The target is a helix-turn-helix domain-containing protein from Streptomycetaceae.

Target sequence: MAADAVRLIPRTLTLVLNDQGLSLRATAAGSGVNRQAIADLLAGRSWPDVATVARLAHFTGTNLWPDAIKIDRKRTH

Starting antibody Fv, with VH and VL each numbered sequentially: VH: QVQLQQSGDDLVKPGASVKLSCKASGYDVIYSQMDWIKQRPGQGLEWIGRINPRIGKTYYNEIFKGKATLTVDISSSTAYIQLSSLSSEDSAVYFCARDIVLLGALDYWGQGTSVTVSS VL: DIQMTQSPASLSASVGETVTITCRTSGDIKGDLAWYQQKQGKSPQLLVYNADTLADGVPSRFSGSGSVTQYTLKISSLQPEDFGNYYCQHGNSSLTTFGGGTKVEIK

Here is the predicted structure of the unmutated complex.
Amino acid sequence: MAADAVRLIPRTLTLVLNDQGLSLRATAAGSGVNRQAIADLLAGRSWPDVATVARLAHFTGTNLWPDAIKIDRKRTH
Amino acid sequence: QVQLQQSGDDLVKPGASVKLSCKASGYDVIYSQMDWIKQRPGQGLEWIGRINPRIGKTYYNEIFKGKATLTVDISSSTAYIQLSSLSSEDSAVYFCARDIVLLGALDYWGQGTSVTVSS
Amino acid sequence: DIQMTQSPASLSASVGETVTITCRTSGDIKGDLAWYQQKQGKSPQLLVYNADTLADGVPSRFSGSGSVTQYTLKISSLQPEDFGNYYCQHGNSSLTTFGGGTKVEIK
């Protein structure tokens, strides 16, 4: 559900960036996502939007969406 | 409240090994990394290495490869450094510090453990 | 690997003076620089991260600035409790490096 995405995407992204040794600055530079937008997403201050999540997922090489049921929504972009 | 509690000071003989501990509390260790830093008396800070508790990956300063081994026990939230083949140059204070990779900074430090290698 | 050159190695100043500590890097670190204070016999404490962002609880008389290869820590209106050692630090995913340190003594 949308509430799960708001909670789980920031947690997953934090773990991924920590595992890959990526700072906010490095992540912004590599993904093309604005640094403040990444910070806001990680802090839960903004809703995850499809374009932002897709760029971060592409850059990190990971799936950031909570599960396969919610992954079906990526086909609508 | 974040705390890093390090093990007590040690007096050891040359050629021996020592294992120091750093117990983390007040946060979940899987969301950060743990760094170890050496400081000899009257000298600056020297980075030893870091460990990612979640995946077990380690990184070492080249000069500490073969000297230091970093491990972590997630169930006890405790990081360890083992120092081998001790000599007088290993006499120092050893700090653990929480590494917030997103910020590129070491935001909380343990109190330090003094290792003295007797002649 | 990035080399860090910190200057001066030591300085003495009176209470109320403004002092500046400089960290020069061998390559562009894009503002990924932190500053630490270490009082004698104590652990280092984070003062500044991201070159210019004060850590929580750090007095506003501390400020960081700089870009590319030159970064500064400024202590305005120096207080007796500010004496000690100061270190800059930069790191990437695999390596962290500290500057050589600056000892600040109060006259």

All structures and binding outcomes described here are computational predictions, and none comes from an experiment.

## Design 1: VH 52, 54 and 102

The first design puts leucine in place of VH Asn52, tyrosine in place of VH Arg54 and methionine in place of VH Leu102. Predicted affinity worsens sharply. In the starting Fv, VH Asn52 hydrogen-bonds to target Asp19 and VH Arg54 forms a salt bridge with it, while VH Leu102 rests against target Leu17, Leu24 and Leu42. The variant cannot be placed reliably, so the cause is uncertain, but depriving a carboxylate of its polar partners is plausibly costly. The starting Fv remains the current lead.

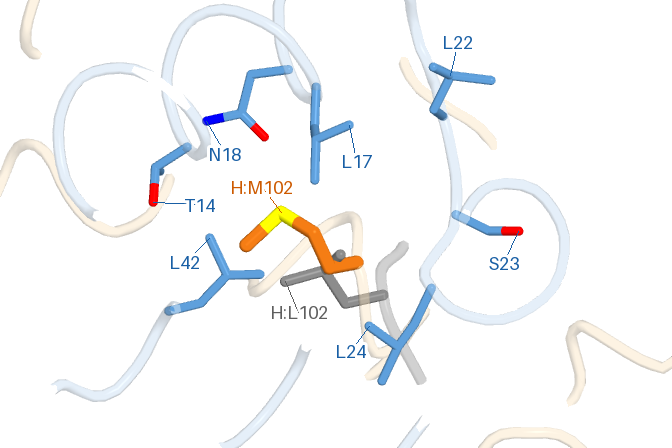
Methionine in place of VH Leu102 near target Leu17, Leu24 and Leu42, with the old side chain gray, the new one orange and target residues blue. The close-ups each come from a single predicted structure, whose polar contacts are dashed; the discussion ignores those that don't recur across predictions.

## Design 2: VH 102 and VL 32

The predicted affinity conferred by isoleucine in place of VH Leu102 and lysine in place of VL Asp32 trails far behind that of the current lead. No dependable complex emerges. VL Asp32 normally forms a salt bridge with target Arg25, which lysine would be expected to repel. Isoleucine branches near the main chain and might also disturb the backbone hydrogen bond between VH 102 and target Leu24.

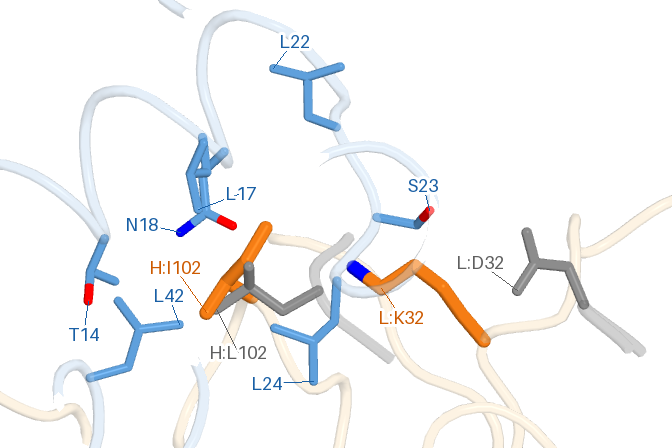
Isoleucine in place of VH Leu102 and lysine in place of VL Asp32, with target Leu17, Leu24 and Leu42.

## Design 3: VH 55 and VL 93

Benchmarked against the current lead, the design with proline in place of VH Ile55 and isoleucine in place of VL Ser93 ranks far lower for predicted binding. The VL isoleucine meets target Gly21 as serine did, but proline gives up the packing against target Asp19, and VH Asn52 shifts its hydrogen bond from that residue to target Asn18. Proline's constrained backbone may reshape CDR-H2.

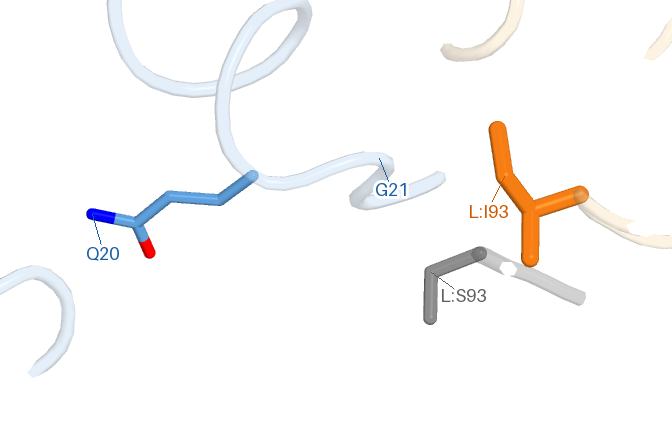
Isoleucine in place of VL Ser93, beside target Gln20 and Gly21.

## Design 4: VH 55 and 104

With arginine in place of VH Ile55 and leucine in place of VH Gly104, the modelled interaction benefits. Arginine keeps the packing against target Asp19 and adds a salt bridge, while leucine reaches target Ser23 from a position that had no stable contact. VH Arg54 also settles against target Leu15, and VL Lys30 against target Arg25. Charge pairing and added packing may both contribute, and this design becomes the current lead.

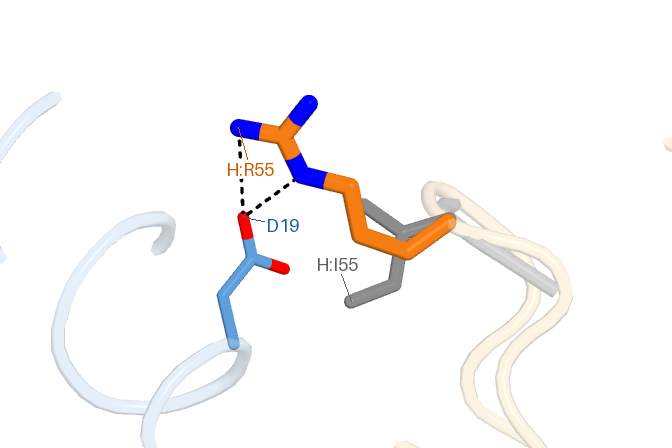
Arginine in place of VH Ile55, beside target Asp19.

## Design 5: VH 31 and 32

With the current lead as the baseline, arginine in place of VH Tyr31 and proline in place of VH Ser32 greatly lower predicted affinity. In the lead, the tyrosine lies against target Arg11, Thr14 and Leu15, and the serine backbone hydrogen-bonds to target Asn18. The variant's binding mode is unresolved, but arginine could repel target Arg11, and proline could distort the bonding backbone.

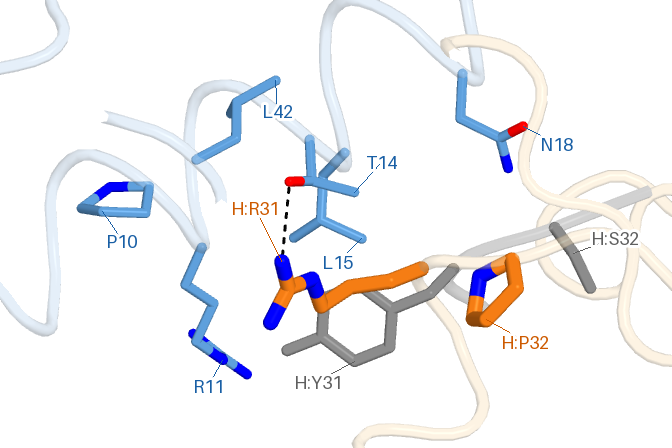
Arginine in place of VH Tyr31 and proline in place of VH Ser32, with target Arg11, Thr14, Leu15 and Asn18.

## Design 6: VH 31 and 55, VL 32

Once it carries phenylalanine in place of VH Tyr31, tyrosine in place of VH Arg55 and threonine in place of VL Asp32, the Fv is predicted to bind far more weakly. Its position on the target is uncertain. Phenylalanine removes only a hydroxyl, whereas the other swaps remove charges that paired with target Asp19 and Arg25, making them the likelier causes.

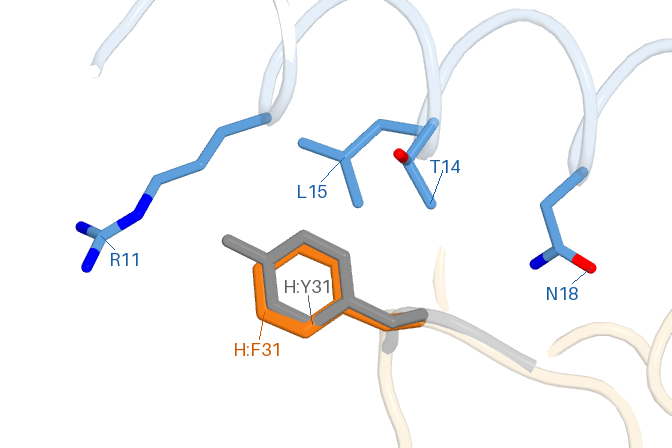
Phenylalanine in place of VH Tyr31, laid onto the earlier design's pose, with target Arg11, Thr14 and Leu15.

## Design 7: VH 30 and 104, VL 93

This design has phenylalanine in place of VH Ile30, asparagine in place of VH Leu104 and arginine in place of VL Ser93. Computed affinity worsens greatly. The arginine keeps contact with target Gly21 and gains packing and a hydrogen bond at target Gln20, the bond being to its backbone. However, phenylalanine only grazes target Leu15 and Asn18, and asparagine only brushes target Ser23. Losing the aliphatic packing at VH 30 and 104 may outweigh the gain.

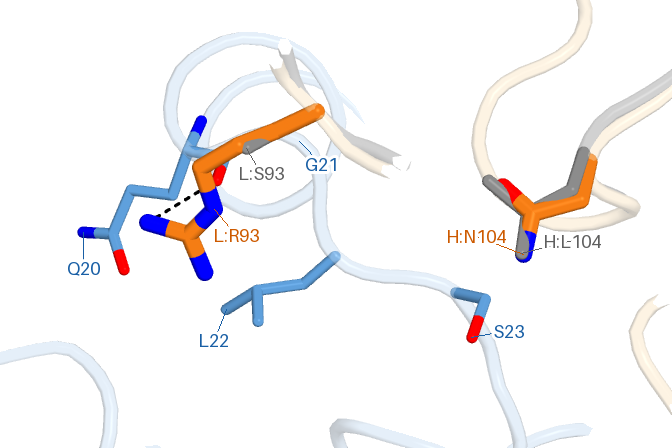
Arginine in place of VL Ser93 and asparagine in place of VH Leu104, with target Gln20, Gly21 and Ser23.

## Design 8: VH 32 and 55, VL 50

The predicted affinity conferred by glutamine in place of VH Ser32, valine in place of VH Arg55 and glutamate in place of VL Asn50 roughly equals that of the current lead. VH 32 loses its backbone hydrogen bond to target Asn18, and VH 55 its salt bridge to target Asp19. Meanwhile, glutamate lies against target Arg25 and forms a salt bridge with target Arg35, which asparagine scarcely reached. Gains and losses appear to cancel, and the swaps are not kept.

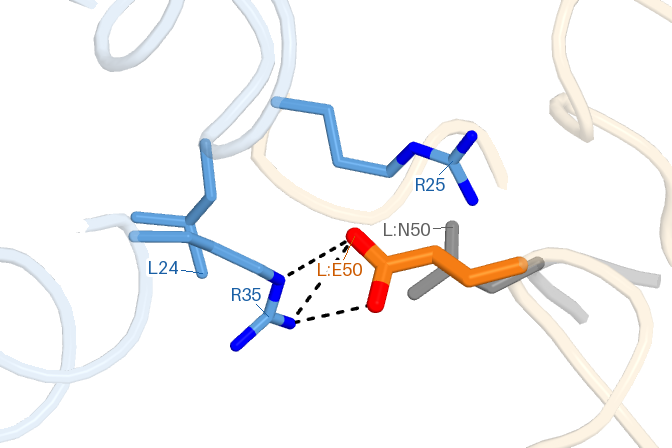
Glutamate in place of VL Asn50, with target Leu24, Arg25 and Arg35.

## Design 9: VH 31 and VL 95

Set against the current lead, the design with phenylalanine in place of VH Tyr31 and serine in place of VL Leu95 ranks about equally for predicted binding. Phenylalanine covers target Arg11, Thr14 and Leu15 as tyrosine does, suggesting that the hydroxyl is dispensable. Neither residue at VL 95 holds a contact with the target. The lead is unchanged.

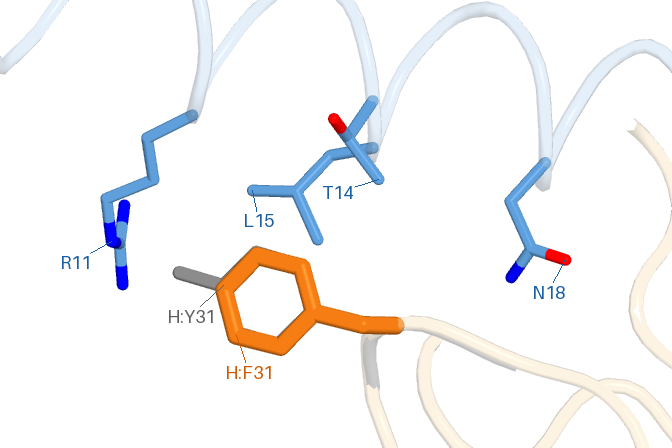
Phenylalanine in place of VH Tyr31, with target Arg11, Thr14 and Leu15.

## Design 10: VH 31, 101 and 104

With glutamate in place of VH Tyr31, tyrosine in place of VH Val101 and histidine in place of VH Leu104, the modelled interaction suffers badly. No trustworthy structure results, but all three original residues supplied packing. The compact valine fits against target Asn18, Gly21 and Leu22, where tyrosine may be too bulky. Glutamate, although opposite in charge to target Arg11, lacks a ring to cover target Thr14 and Leu15.

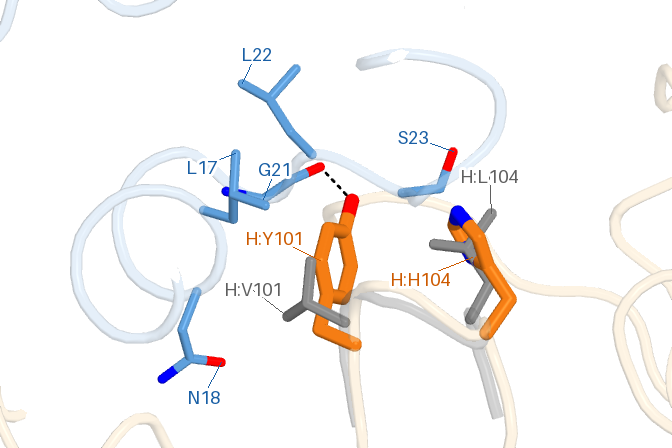
Tyrosine in place of VH Val101 and histidine in place of VH Leu104, with target Asn18, Gly21, Leu22 and Ser23.

## Design 11: VH 31, 32 and 57

Relative to the current lead, phenylalanine in place of VH Tyr31, threonine in place of VH Ser32 and threonine in place of VH Lys57 raise predicted affinity. The ring still meets target Thr14 and Leu15, though no longer Arg11. VH Thr32 preserves the backbone hydrogen bond to target Asn18, and VH 57 has no lasting contact before or after. These contacts do not explain the improvement. All three swaps pass into the new lead.

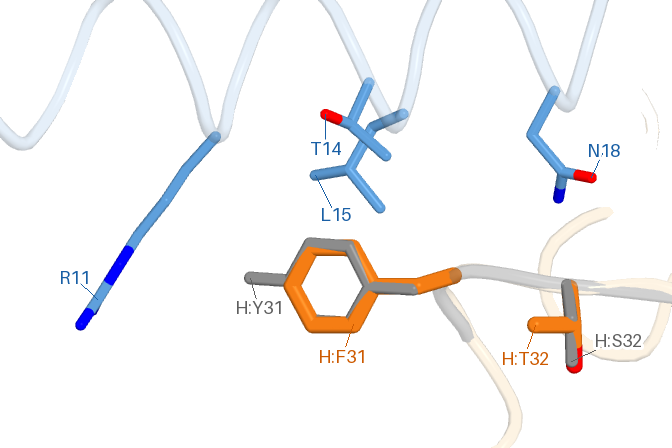
Phenylalanine in place of VH Tyr31 and threonine in place of VH Ser32, with target Thr14, Leu15 and Asn18.

## Design 12: VH 30 and 52, VL 30

Given phenylalanine in place of VH Ile30, lysine in place of VH Asn52 and aspartate in place of VL Lys30, the Fv becomes a much weaker predicted binder. The original residues contact target Leu15, Asp19 and Arg25, respectively, and their replacements cannot be located with confidence. Lysine complements target Asp19 in charge, but may be too long for a site where asparagine already reaches it.

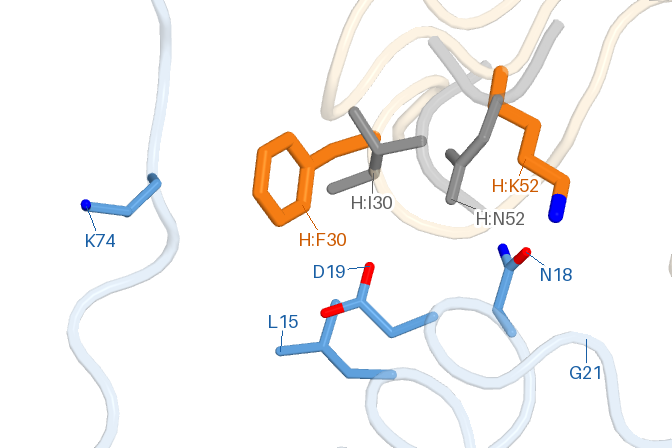
Phenylalanine in place of VH Ile30 and lysine in place of VH Asn52, with target Leu15, Asn18 and Asp19.

## Design 13: VH 55 and 101, VL 30

Here the swaps are tyrosine in place of VH Arg55, threonine in place of VH Val101 and arginine in place of VL Lys30. Predicted affinity falls steeply, and the bound arrangement is unclear. The VL swap conserves the charge beside target Arg25, but tyrosine cannot form a salt bridge with target Asp19. Threonine, though shaped like valine, brings a hydroxyl that may suit the packing around target Leu22 poorly.

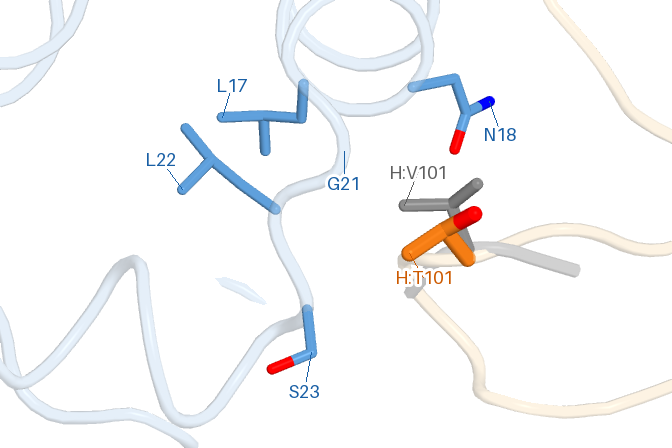
Threonine in place of VH Val101, with target Asn18, Gly21 and Leu22.

## Design 14: VH 52 and 55, VL 30

The computed affinity conferred by aspartate in place of VH Asn52, lysine in place of VH Arg55 and leucine in place of VL Lys30 falls far short of the current lead's. Without a reliable complex, the explanation is tentative. Aspartate turns a hydrogen-bond donor to target Asp19 into a like charge, and lysine may not reproduce arginine's geometry at the same carboxylate.

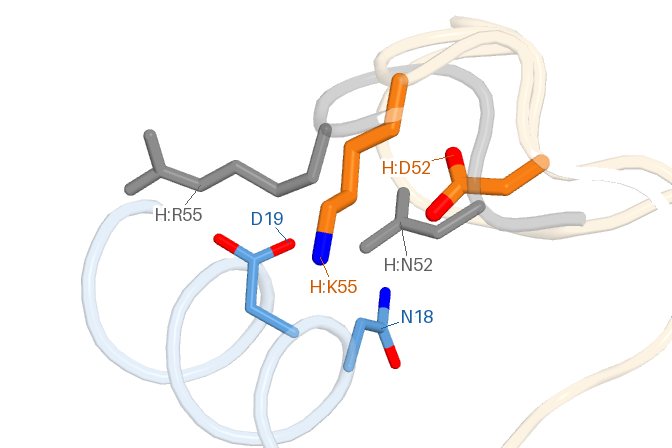
Lysine in place of VH Arg55 and aspartate in place of VH Asn52, with target Asn18 and Asp19.

## Design 15: VH 101, VL 30 and 32

Benchmarked against the current lead, the design with leucine in place of VH Val101, aspartate in place of VL Lys30 and glutamate in place of VL Asp32 ranks much lower for predicted binding. Leucine retains target Gly21 but loses Asn18 and Leu22, and VH Arg54 parts from target Leu15. VL Asp30 gains a salt bridge and a backbone hydrogen bond to target Arg25, while VL Glu32 stays against that arginine but loses the salt bridge. Even an extra methylene, it seems, can upset a close fit.

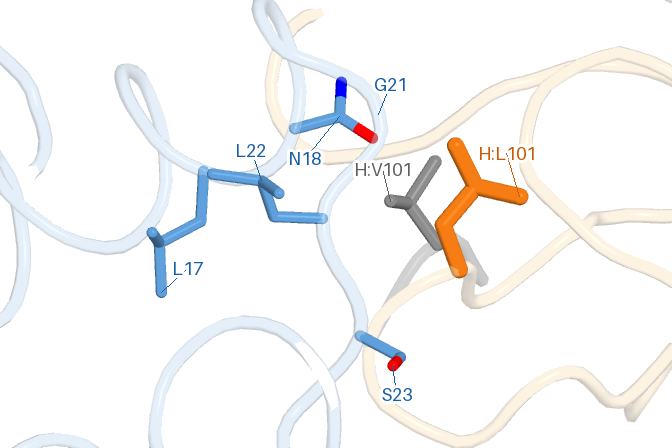
Leucine in place of VH Val101, with target Asn18, Gly21 and Leu22.

## Design 16: VH 103 and VL 92

With aspartate in place of VH Leu103 and threonine in place of VL Asn92, the modelled interaction is essentially unaffected. Neither position engages the target consistently before or after, which may explain why even a new charge is tolerated. The current lead stands.

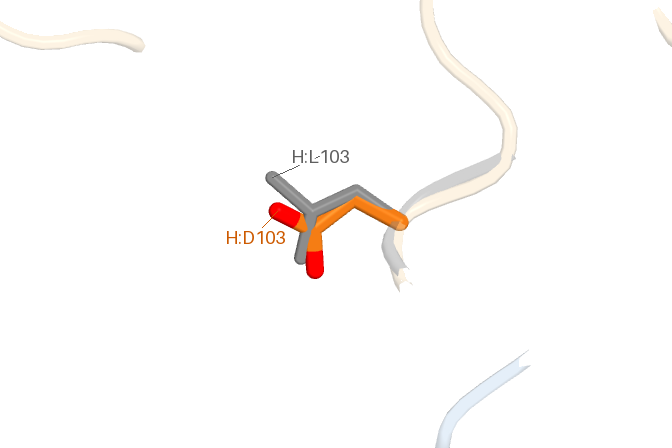
Aspartate in place of VH Leu103, with no target residue near enough to draw.

## Design 17: VH 99 and 103, VL 92

With the current lead as the baseline, phenylalanine in place of VH Asp99, aspartate in place of VH Leu103 and threonine in place of VL Asn92 raise predicted affinity. Because the latter two swaps are neutral together in Design 16, the gain points to VH Phe99, at least in their company. The contacts do not account for it: none of these positions holds the target before or after, and VL Asp32 loses packing against target Arg25 while keeping its salt bridge. An effect on the shape of CDR-H3 is possible. All three swaps are kept.

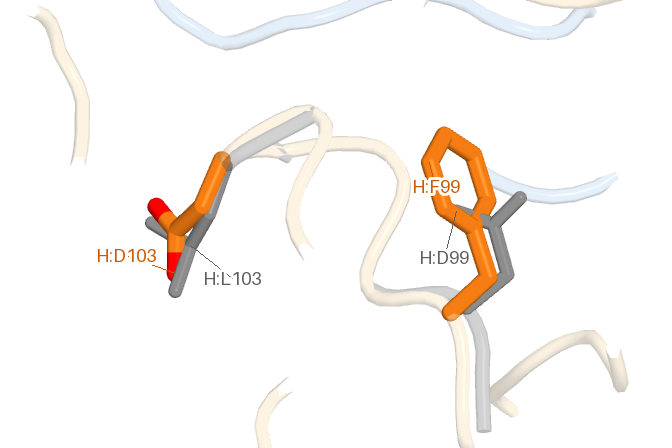
Phenylalanine in place of VH Asp99 and aspartate in place of VH Leu103, with no target residue near enough to draw.

## What the predictions favor

Design 17 is the best overall, ranking far above the starting Fv for predicted binding. It combines VH Phe31, Thr32, Arg55, Thr57, Phe99, Asp103 and Leu104 with VL Thr92.

Final sequence: VH: QVQLQQSGDDLVKPGASVKLSCKASGYDVIFTQMDWIKQRPGQGLEWIGRINPRRGTTYYNEIFKGKATLTVDISSSTAYIQLSSLSSEDSAVYFCARFIVLDLALDYWGQGTSVTVSS VL: DIQMTQSPASLSASVGETVTITCRTSGDIKGDLAWYQQKQGKSPQLLVYNADTLADGVPSRFSGSGSVTQYTLKISSLQPEDFGNYYCQHGTSSLTTFGGGTKVEIK

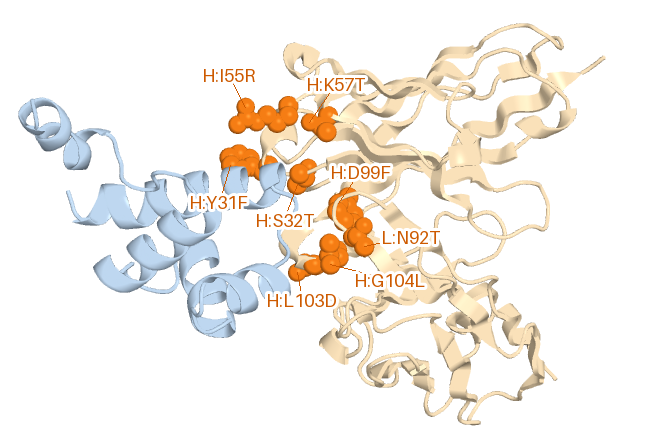
The whole final complex, with the target pale blue, the binder pale orange and side chains that differ from the start as orange spheres.

Along the target helix bearing Arg11, Thr14 and Leu15, the predictions favor isoleucine at VH 30 and an aromatic ring at VH 31. Target Asn18 takes hydrogen bonds from the backbone of a serine or threonine at VH 32 and from VH Gln33. Target Asp19 is best served by a short neutral donor, VH Asn52, together with VH Arg54 and Arg55, although losing the last appears tolerable when VL Glu50 reaches target Arg35.

In CDR-H3, the favored contacts are aliphatic: VH Val101 against target Asn18, Gly21 and Leu22, VH Leu102 against target Leu17 and Leu42 with a backbone bond to Leu24, and VH Leu104 against target Ser23. VH Phe99 seems to help indirectly. VL Asp32 supplies a short acid for target Arg25, and VL Ser93 covers target Gly21.

Since every unfavorable design combines swaps, the cautions are inferences. The predictions argue against stripping target Asp19 of polar partners, replacing VL Asp32, placing proline at VH 32 or 55, exchanging the ring at VH 31 for a charge, and making VH 30, 101 or 104 bulkier or more polar.